# Mutating a minibinder against EngB

The target is the probable GTP-binding protein EngB, from bacteria.

Target sequence: MRRLHEVRFLVGAASAHQFPHLSLPEIAFVGRSNVGKSSLLNCLVGRTIARVSKTPGRTQQINFFLIDHRIIFADLPGYGFAKVSLAIRQQWARLIEQYLETREQLRAVLLLVDLRRGMEREERELLQWLSGLGLSCVVVATKADRASQSERAKQSRALKSQLDPMGIELIVSSAAKGEGIEEIWRAILRCCEQQACRAGTPRSPKG

Starting binder: MSLEDYFDPAQVERAERAADELRAELRAVFPSEVPPVQLAPEGEDGGGIQIWIIFADPAQLAAYNELRDAR

Structure prediction before any mutation:
């Protein structure tokens, strides 16, 4: 079930000129702060990646990881911090915009939502933005172990009703229990195989 | 890109020394499975050098944190 992957931290980029220059398929992870993104990433790669120091910065950055020498995971900064200034929220938006609009090797965005919280305004706006850019998206509901069976069924149904009209896959997961990890990997690999195309294949393959 | 493409050599040297001290500490605590220590640049101008540890599992991280807290 859980596989051990080789993980190399490439860079923490605060602007587009710092994005790594490896031409490999790339998957981005995004979600509200405290959605469990780091726990899910650790579970996916079978390692526990920990930042020891330098100062925990107020600077928003995208952390790029090379997985098994073949796939890049881009860990986007979380949103929805209660104690951040307008300037920091605008910095987040600017960085994410630069990333989504310029990163040609990006194959899909995994949007993490807490299963019990569901999709709120920010998540819906992000999905509309991704759709407008022609980017593939998968929604991963996290922390399913925190919900009763009844609550899990109710929340999953509510999420599917919102996502199905958009053609967006929902995967229910729990890093704590290792649930959904294999399904997330299958989705990642499918997206990596299907060319980086923002609206089918609008580019001529002749190069 | 190397760290010296982002930072002056003295800053890099200090970070490497800190990483080496951390590697020695980790080797003493986890002699059979030493987690790697990696350095990477953080952000734009004025950003620092990040230090990351790739632990084998959550138990290894927890043991490391307990050791740090006991100091």
């Amino acid at each position: 079930m859980r596989r051990l992957h080789e993980v190399r931290f490439l860079v923490g980029a605060a602007s587009a000129h710092q994005f790594p220059h490896l031409s490999l398929p790339e998957i981005a992870f995004v979600g509200r702060s405290n959605v469990g993104k780091s726990s899910l990433l650790n579970c996916l790669v079978g390692r526990t990646i920990a930042r020891v120091s330098k100062t925990p910065g107020r600077t928003q950055q995208i952390n790029f990881f090379l997985i098994d020498h073949r796939i890049i995971f881009a860990d986007l900064p979380g949103y929805g911090f209660a104690k951040v200034s307008l300037a920091i929220r605008q910095q987040w938006a600017r960085l994410i915009e630069q990333y989504l609009e310029t990163r040609e090797q990006l194959r899909a965005v995994l949007l993490l939502v807490d299963l019990r919280r569901g999709m709120e305004r920010e998540e819906r706006e992000l999905l509309q933005w991704l759709s407008g850019l022609g980017l593939s998206c998968v929604v991963v509901a996290t922390k399913a172990d925190r919900a009763s069976q009844s609550e899990r069924a109710k929340q999953s149904r509510a999420l599917k009703s919102q996502l199905d009209p958009m053609g967006i896959e929902l995967i229910v997961s729990s890093a704590a229990k290792g649930e959904g990890i294999e399904e997330i990997w299958r989705a990642i690999l499918r997206c990596c195989e299907q060319q980086a195309c923002r609206a089918g294949t609008p580019r001529s393959p002749k190069g | 890109m190397s760290l010296e493409d982002y930072f002056d050599p003295a800053q890099v040297e200090r970070a490497e020394r800190a990483a080496d001290e951390l590697r020695a500490e980790l080797r003493a605590v986890f002699p059979s499975e030493v987690p790697p220590v990696q350095l990477a640049p953080e952000g734009e101008d004025g950003g620092g050098i990040q230090i990351w540890i790739i632990f084998a599992d959550p138990a290894q991280l927890a043991a490391y944190n307990e050791l740090r807290d006991a100091r």

All structures and binding outcomes here are computer predictions, not measurements.

## Leu22Tyr

What does Leu22Tyr do in the binder's first helix?

Prediction: No real change. Tyrosine keeps leucine's packing against target Val52 and adds a hydrogen bond to its backbone, while binder Ile51 also meets that valine. These additions bring no clear benefit, so the starting design remains the baseline.

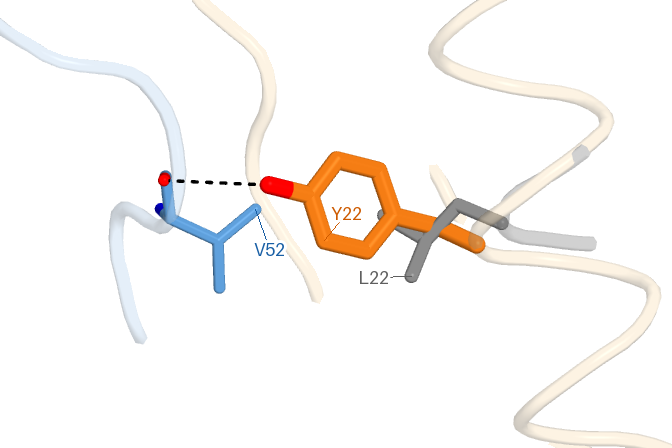
Leu22Tyr beside target Val52, with the old side chain gray, the new one orange and target residues blue. Here and below, any dashes link polar atoms that lie close in one sampled model; the discussion ignores those that don't recur across predictions.

## Leu61Lys

How does Leu61Lys fare in the second helix?

Prediction: About level with the baseline. Leucine rests on target Thr48, and lysine reaches both Thr48 and Ala50. Its long hydrocarbon stem can plausibly stand in for leucine.

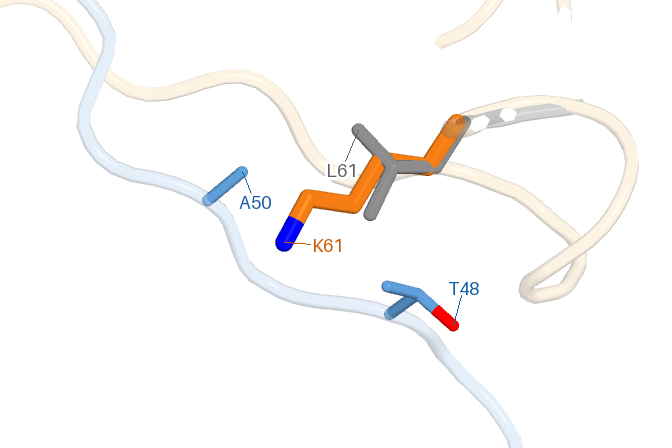
Leu61Lys with target Thr48 and Ala50.

## Ile49Val and Ile54His

What follows from pairing Ile49Val and Ile54His in the second strand?

Prediction: A loss, with no reliable binding pose. Binder Ile49 only grazes target Ser53, whereas Ile54 packs against target Arg47 and Ile49. Polar histidine may suit that patch poorly, but the shortening to valine could also be responsible.

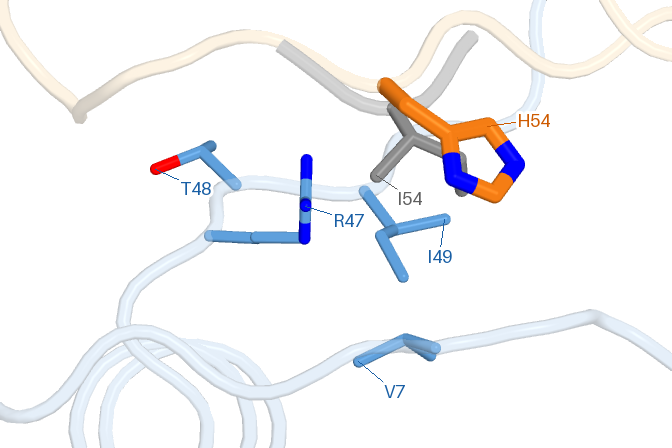
Ile54His with target Val7, Arg47, Thr48 and Ile49.

## Pro36Glu

What is the effect of Pro36Glu in the first strand?

Prediction: A gain, making this candidate the baseline. Neither residue holds a steady target contact, and binder Gln50 stops packing on target Arg51, so the contacts do not explain it. Glutamate may suit a strand better, or complement the arginines on this target face.

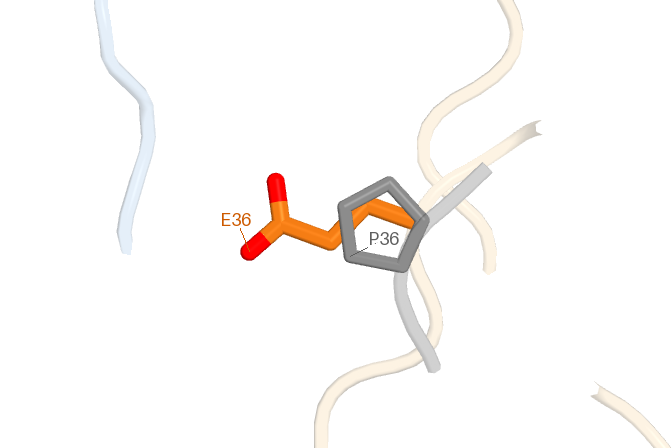
Pro36Glu, with no target residue close enough to draw.

## Ile54Phe and Leu61Lys

How do Ile54Phe in the second strand and Leu61Lys in the second helix perform together?

Prediction: Essentially a tie, and neither is kept. Phenylalanine retains target Ile49 and trades Arg47 for Val7, while lysine again spans target Thr48 and Ala50. Binder Trp52 loses touch with target Asn63.

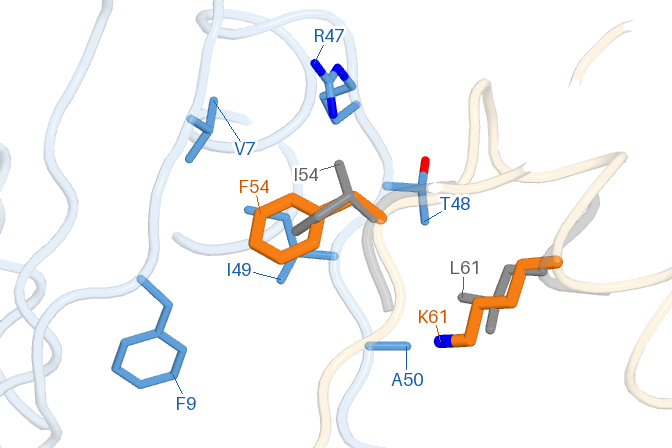
Ile54Phe and Leu61Lys with target Val7, Phe9, Arg47, Thr48, Ile49 and Ala50.

## Leu39Phe and Ala40Leu

What happens with Leu39Phe and Ala40Leu, neighbors in the first strand?

Prediction: A large loss, leaving no dependable pose. In the baseline, Leu39 skims target Arg8 and Ala40 sits against target Phe9. Extra bulk may crowd the strand away from the target, though neither mutation is tested alone.

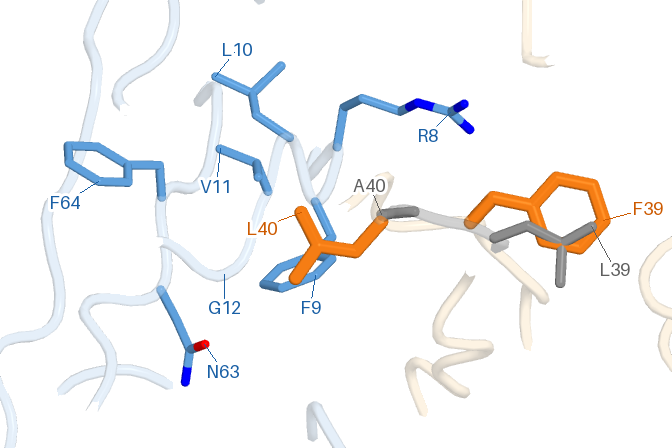
Leu39Phe and Ala40Leu laid onto the earlier pose, with target Arg8 through Gly12, Asn63 and Phe64.

## Pro41Leu

Where does Pro41Leu, in the first strand, leave the design?

Prediction: It comes out behind. Leucine preserves the packing on target Val11 but loses proline's backbone hydrogen bond with target Gly12. Binder Gln50 and Trp52 also lose contact with target Phe9 and Asn63, respectively. Proline's ring probably holds the backbone in position for that bond.

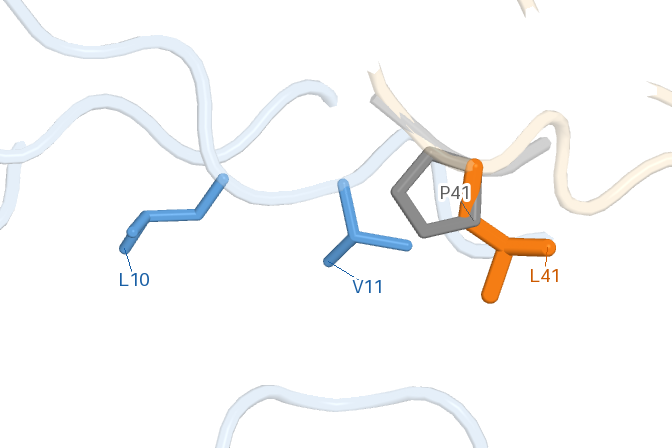
Pro41Leu with target Leu10 and Val11.

## Glu44Asp

Does Glu44Asp matter in the loop between the strands?

Prediction: Little difference, so the baseline stands. Glutamate brushes target Gln18. The shorter aspartate keeps the charge and makes only glancing contact with target Gly12, Ala14, Gln18 and Arg58.

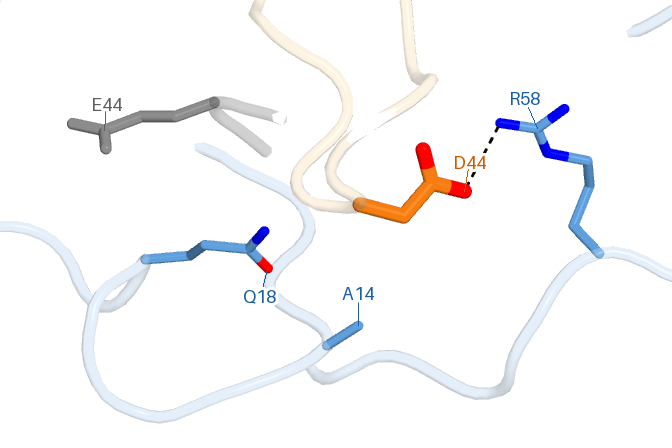
Glu44Asp with target Ala14, Gln18 and Arg58, the old binder laid onto the new pose.

## Glu42Leu and Ile53Leu

What comes of Glu42Leu in the loop with Ile53Leu in the second strand?

Prediction: Neither gain nor loss. Both residues at binder position 42 only skim the target around Gly12, Thr55 and Gln61. Leu53 preserves the backbone bond to target Ala50 and the packing on Val52. Binder Gln50 loses a hydrogen bond to target Arg51, with no evident net cost.

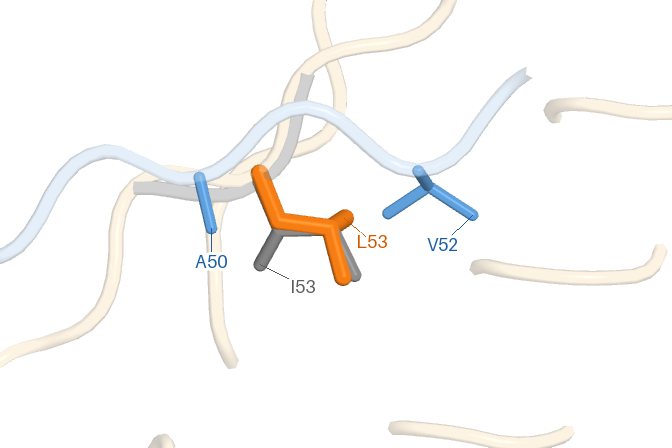
Ile53Leu with target Ala50 and Val52.

## Leu61Ile

How does the second helix respond to Leu61Ile?

Prediction: The mutation is expected to hurt badly, and no trustworthy pose emerges. Leucine and lysine both pack on target Thr48 from this position, and neither branches at the beta carbon. Isoleucine does, which may disturb the helix or its fit.

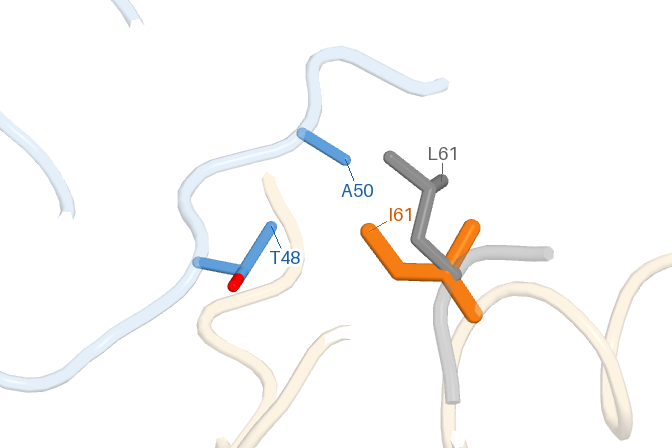
Leu61Ile with target Thr48 and Ala50.

## Asp45Glu

What does Asp45Glu do in the loop?

Prediction: The candidate stays level. Aspartate's faint contact with target Gln18 disappears, as does the bond from binder Gln50 to target Arg51. The longer acid finds no steady partner.

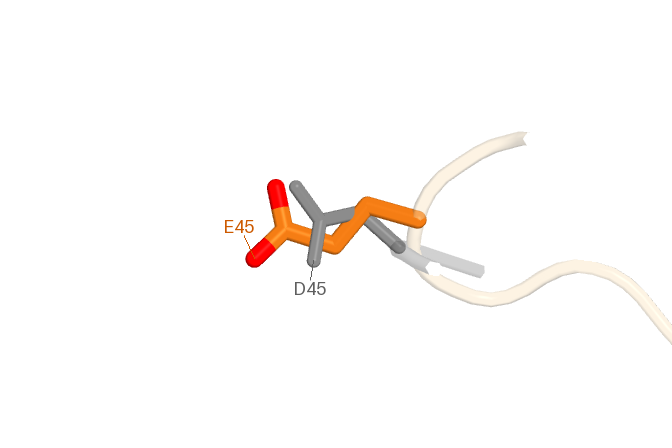
Asp45Glu, with no target residue near enough to show.

## Ile53Leu

How does Ile53Leu fare alone in the second strand?

Prediction: No appreciable change, leaving Pro36Glu the only mutation carried forward so far. Either isomer packs on target Val52, and the hydrogen bond with target Ala50 uses backbone atoms common to both.

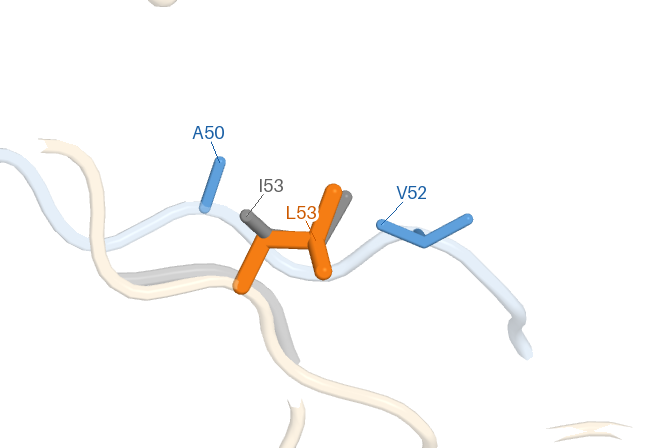
Ile53Leu alone, beside target Ala50 and Val52.

## Gly43Pro and Ile54Phe

What results from Gly43Pro in the loop and Ile54Phe in the second strand?

Prediction: The pair comes out ahead and enters the baseline. Proline gives up glycine's backbone bond with target Gly12 but packs on Val11 and Gln18, while Phe54 covers target Val7 and Ile49. Binder Pro41 now reaches target Leu10, Glu42 forms a salt bridge with target Arg51, and Glu44 meets target Ala14. Binder Gln50 and Trp52 let go of target Phe9 and Asn63, respectively.

Proline may stiffen the loop in a useful shape. Ile54Phe brings no gain alongside Leu61Lys, which hints at proline's importance without isolating it.

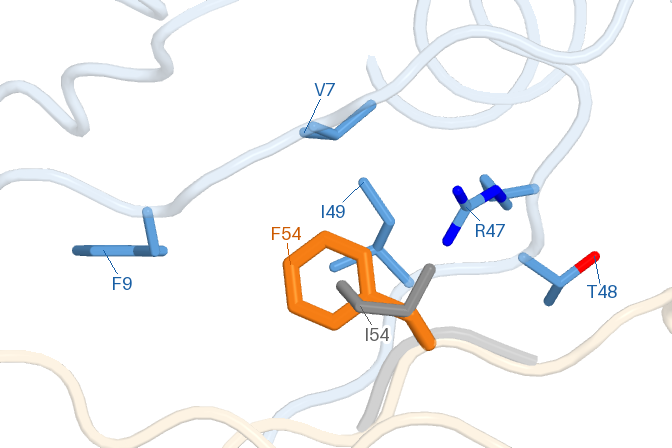
Ile54Phe with target Val7, Phe9, Arg47, Thr48 and Ile49.

## Ala40Gly

What is the effect of Ala40Gly in the first strand?

Prediction: It is expected to help, and joins the baseline. Glycine hardly touches target Phe9, where alanine packs, but binder Trp52 regains target Asn63 and Phe65. Lost are the contacts of binder Met1, Pro41 and Gln50 with target Pro20, Leu10 and Arg51, respectively. Removing the methyl group may let the tryptophan settle better, consistent with the loss seen in the candidate carrying leucine here.

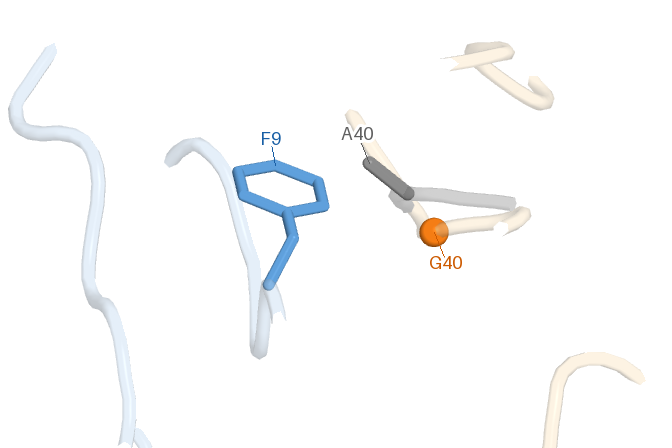
Ala40Gly beside target Phe9.

## Glu42Ser and Glu44Asp

How does the loop perform with Glu42Ser and Glu44Asp?

Prediction: A gain, and both are kept. Serine gives up the salt bridge to target Arg51 but hydrogen-bonds to target Gln61 and the Gly12 backbone. Aspartate leaves target Gln18, stays against Ala14, and bonds to Ser15 and the backbone of Ala14 and Ser15.

Short polar side chains may let the loop nestle closer. Glu44Asp alone is neutral on an earlier baseline, so the benefit could come from serine, the pairing or the altered surroundings.

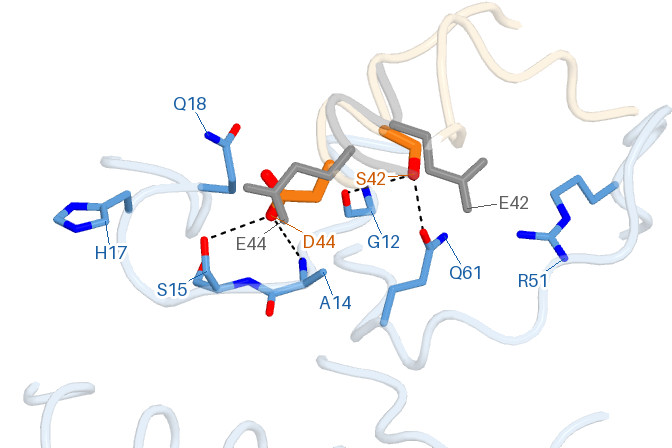
Glu42Ser and Glu44Asp with target Gly12, Ala14, Ser15, His17, Gln18, Arg51 and Gln61.

## Phe55Glu

What follows from Phe55Glu in the second strand?

Prediction: The candidate falls far behind, with no credible pose. Phenylalanine makes a backbone bond with target Thr48 and covers Thr48 and Ala50. Glutamate removes that broad nonpolar surface and probably puts charge where it is costly to bury.

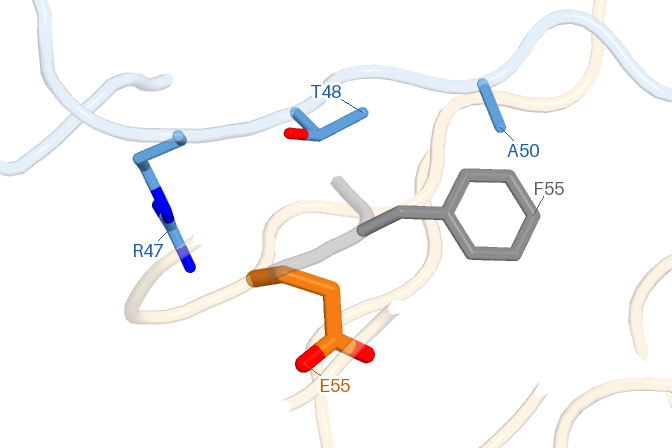
Phe55Glu with target Arg47, Thr48 and Ala50.

## The resulting design

The best design carries Pro36Glu, Ala40Gly, Glu42Ser, Gly43Pro, Glu44Asp and Ile54Phe. It comes out far ahead of the start in the prediction, with a confidently modelled interface in which binder Glu36 forms a salt bridge with target Arg47.

Final sequence: MSLEDYFDPAQVERAERAADELRAELRAVFPSEVPEVQLGPSPDDGGGIQIWIFFADPAQLAAYNELRDAR

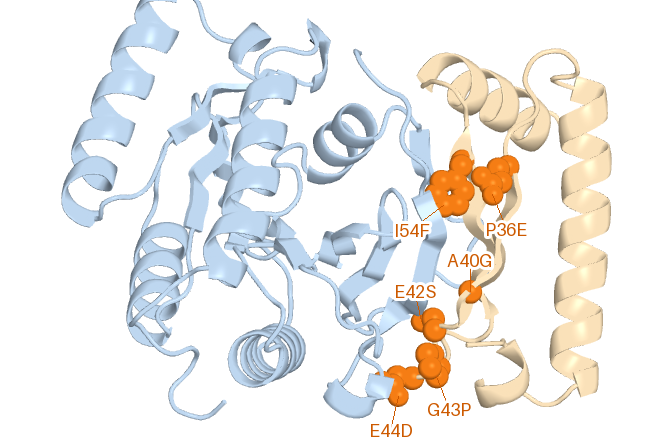
The whole final complex, with the target pale blue, the binder pale orange and side chains that differ from the start as orange spheres.

## What EngB wants from a binder

The predictions favor a binder strand whose backbone, at positions 51, 53 and 55, pairs with target Val52, Ala50 and Thr48. Its packing side chains are large and hydrophobic. Trp52 spans a patch including target Phe9, Ile49 and Phe65, and Phe55 covers Thr48 and Ala50. Binder position 53 accepts isoleucine or leucine, and 54 isoleucine or phenylalanine.

In the other strand, the favored residues are glutamate at 36, glycine at 40 and proline at 41, with Gln38 bonding to the backbone of target Val7 and Phe9. The loop does best with Pro43 between short polar residues, Ser42 and Asp44, which bond to target Gly12, Ala14, Ser15 and Gln61.

The predictions disfavor glutamate at binder position 55, isoleucine at 61 and leucine at 41, as well as added bulk at 39 and 40 together and the pairing of Val49 with His54.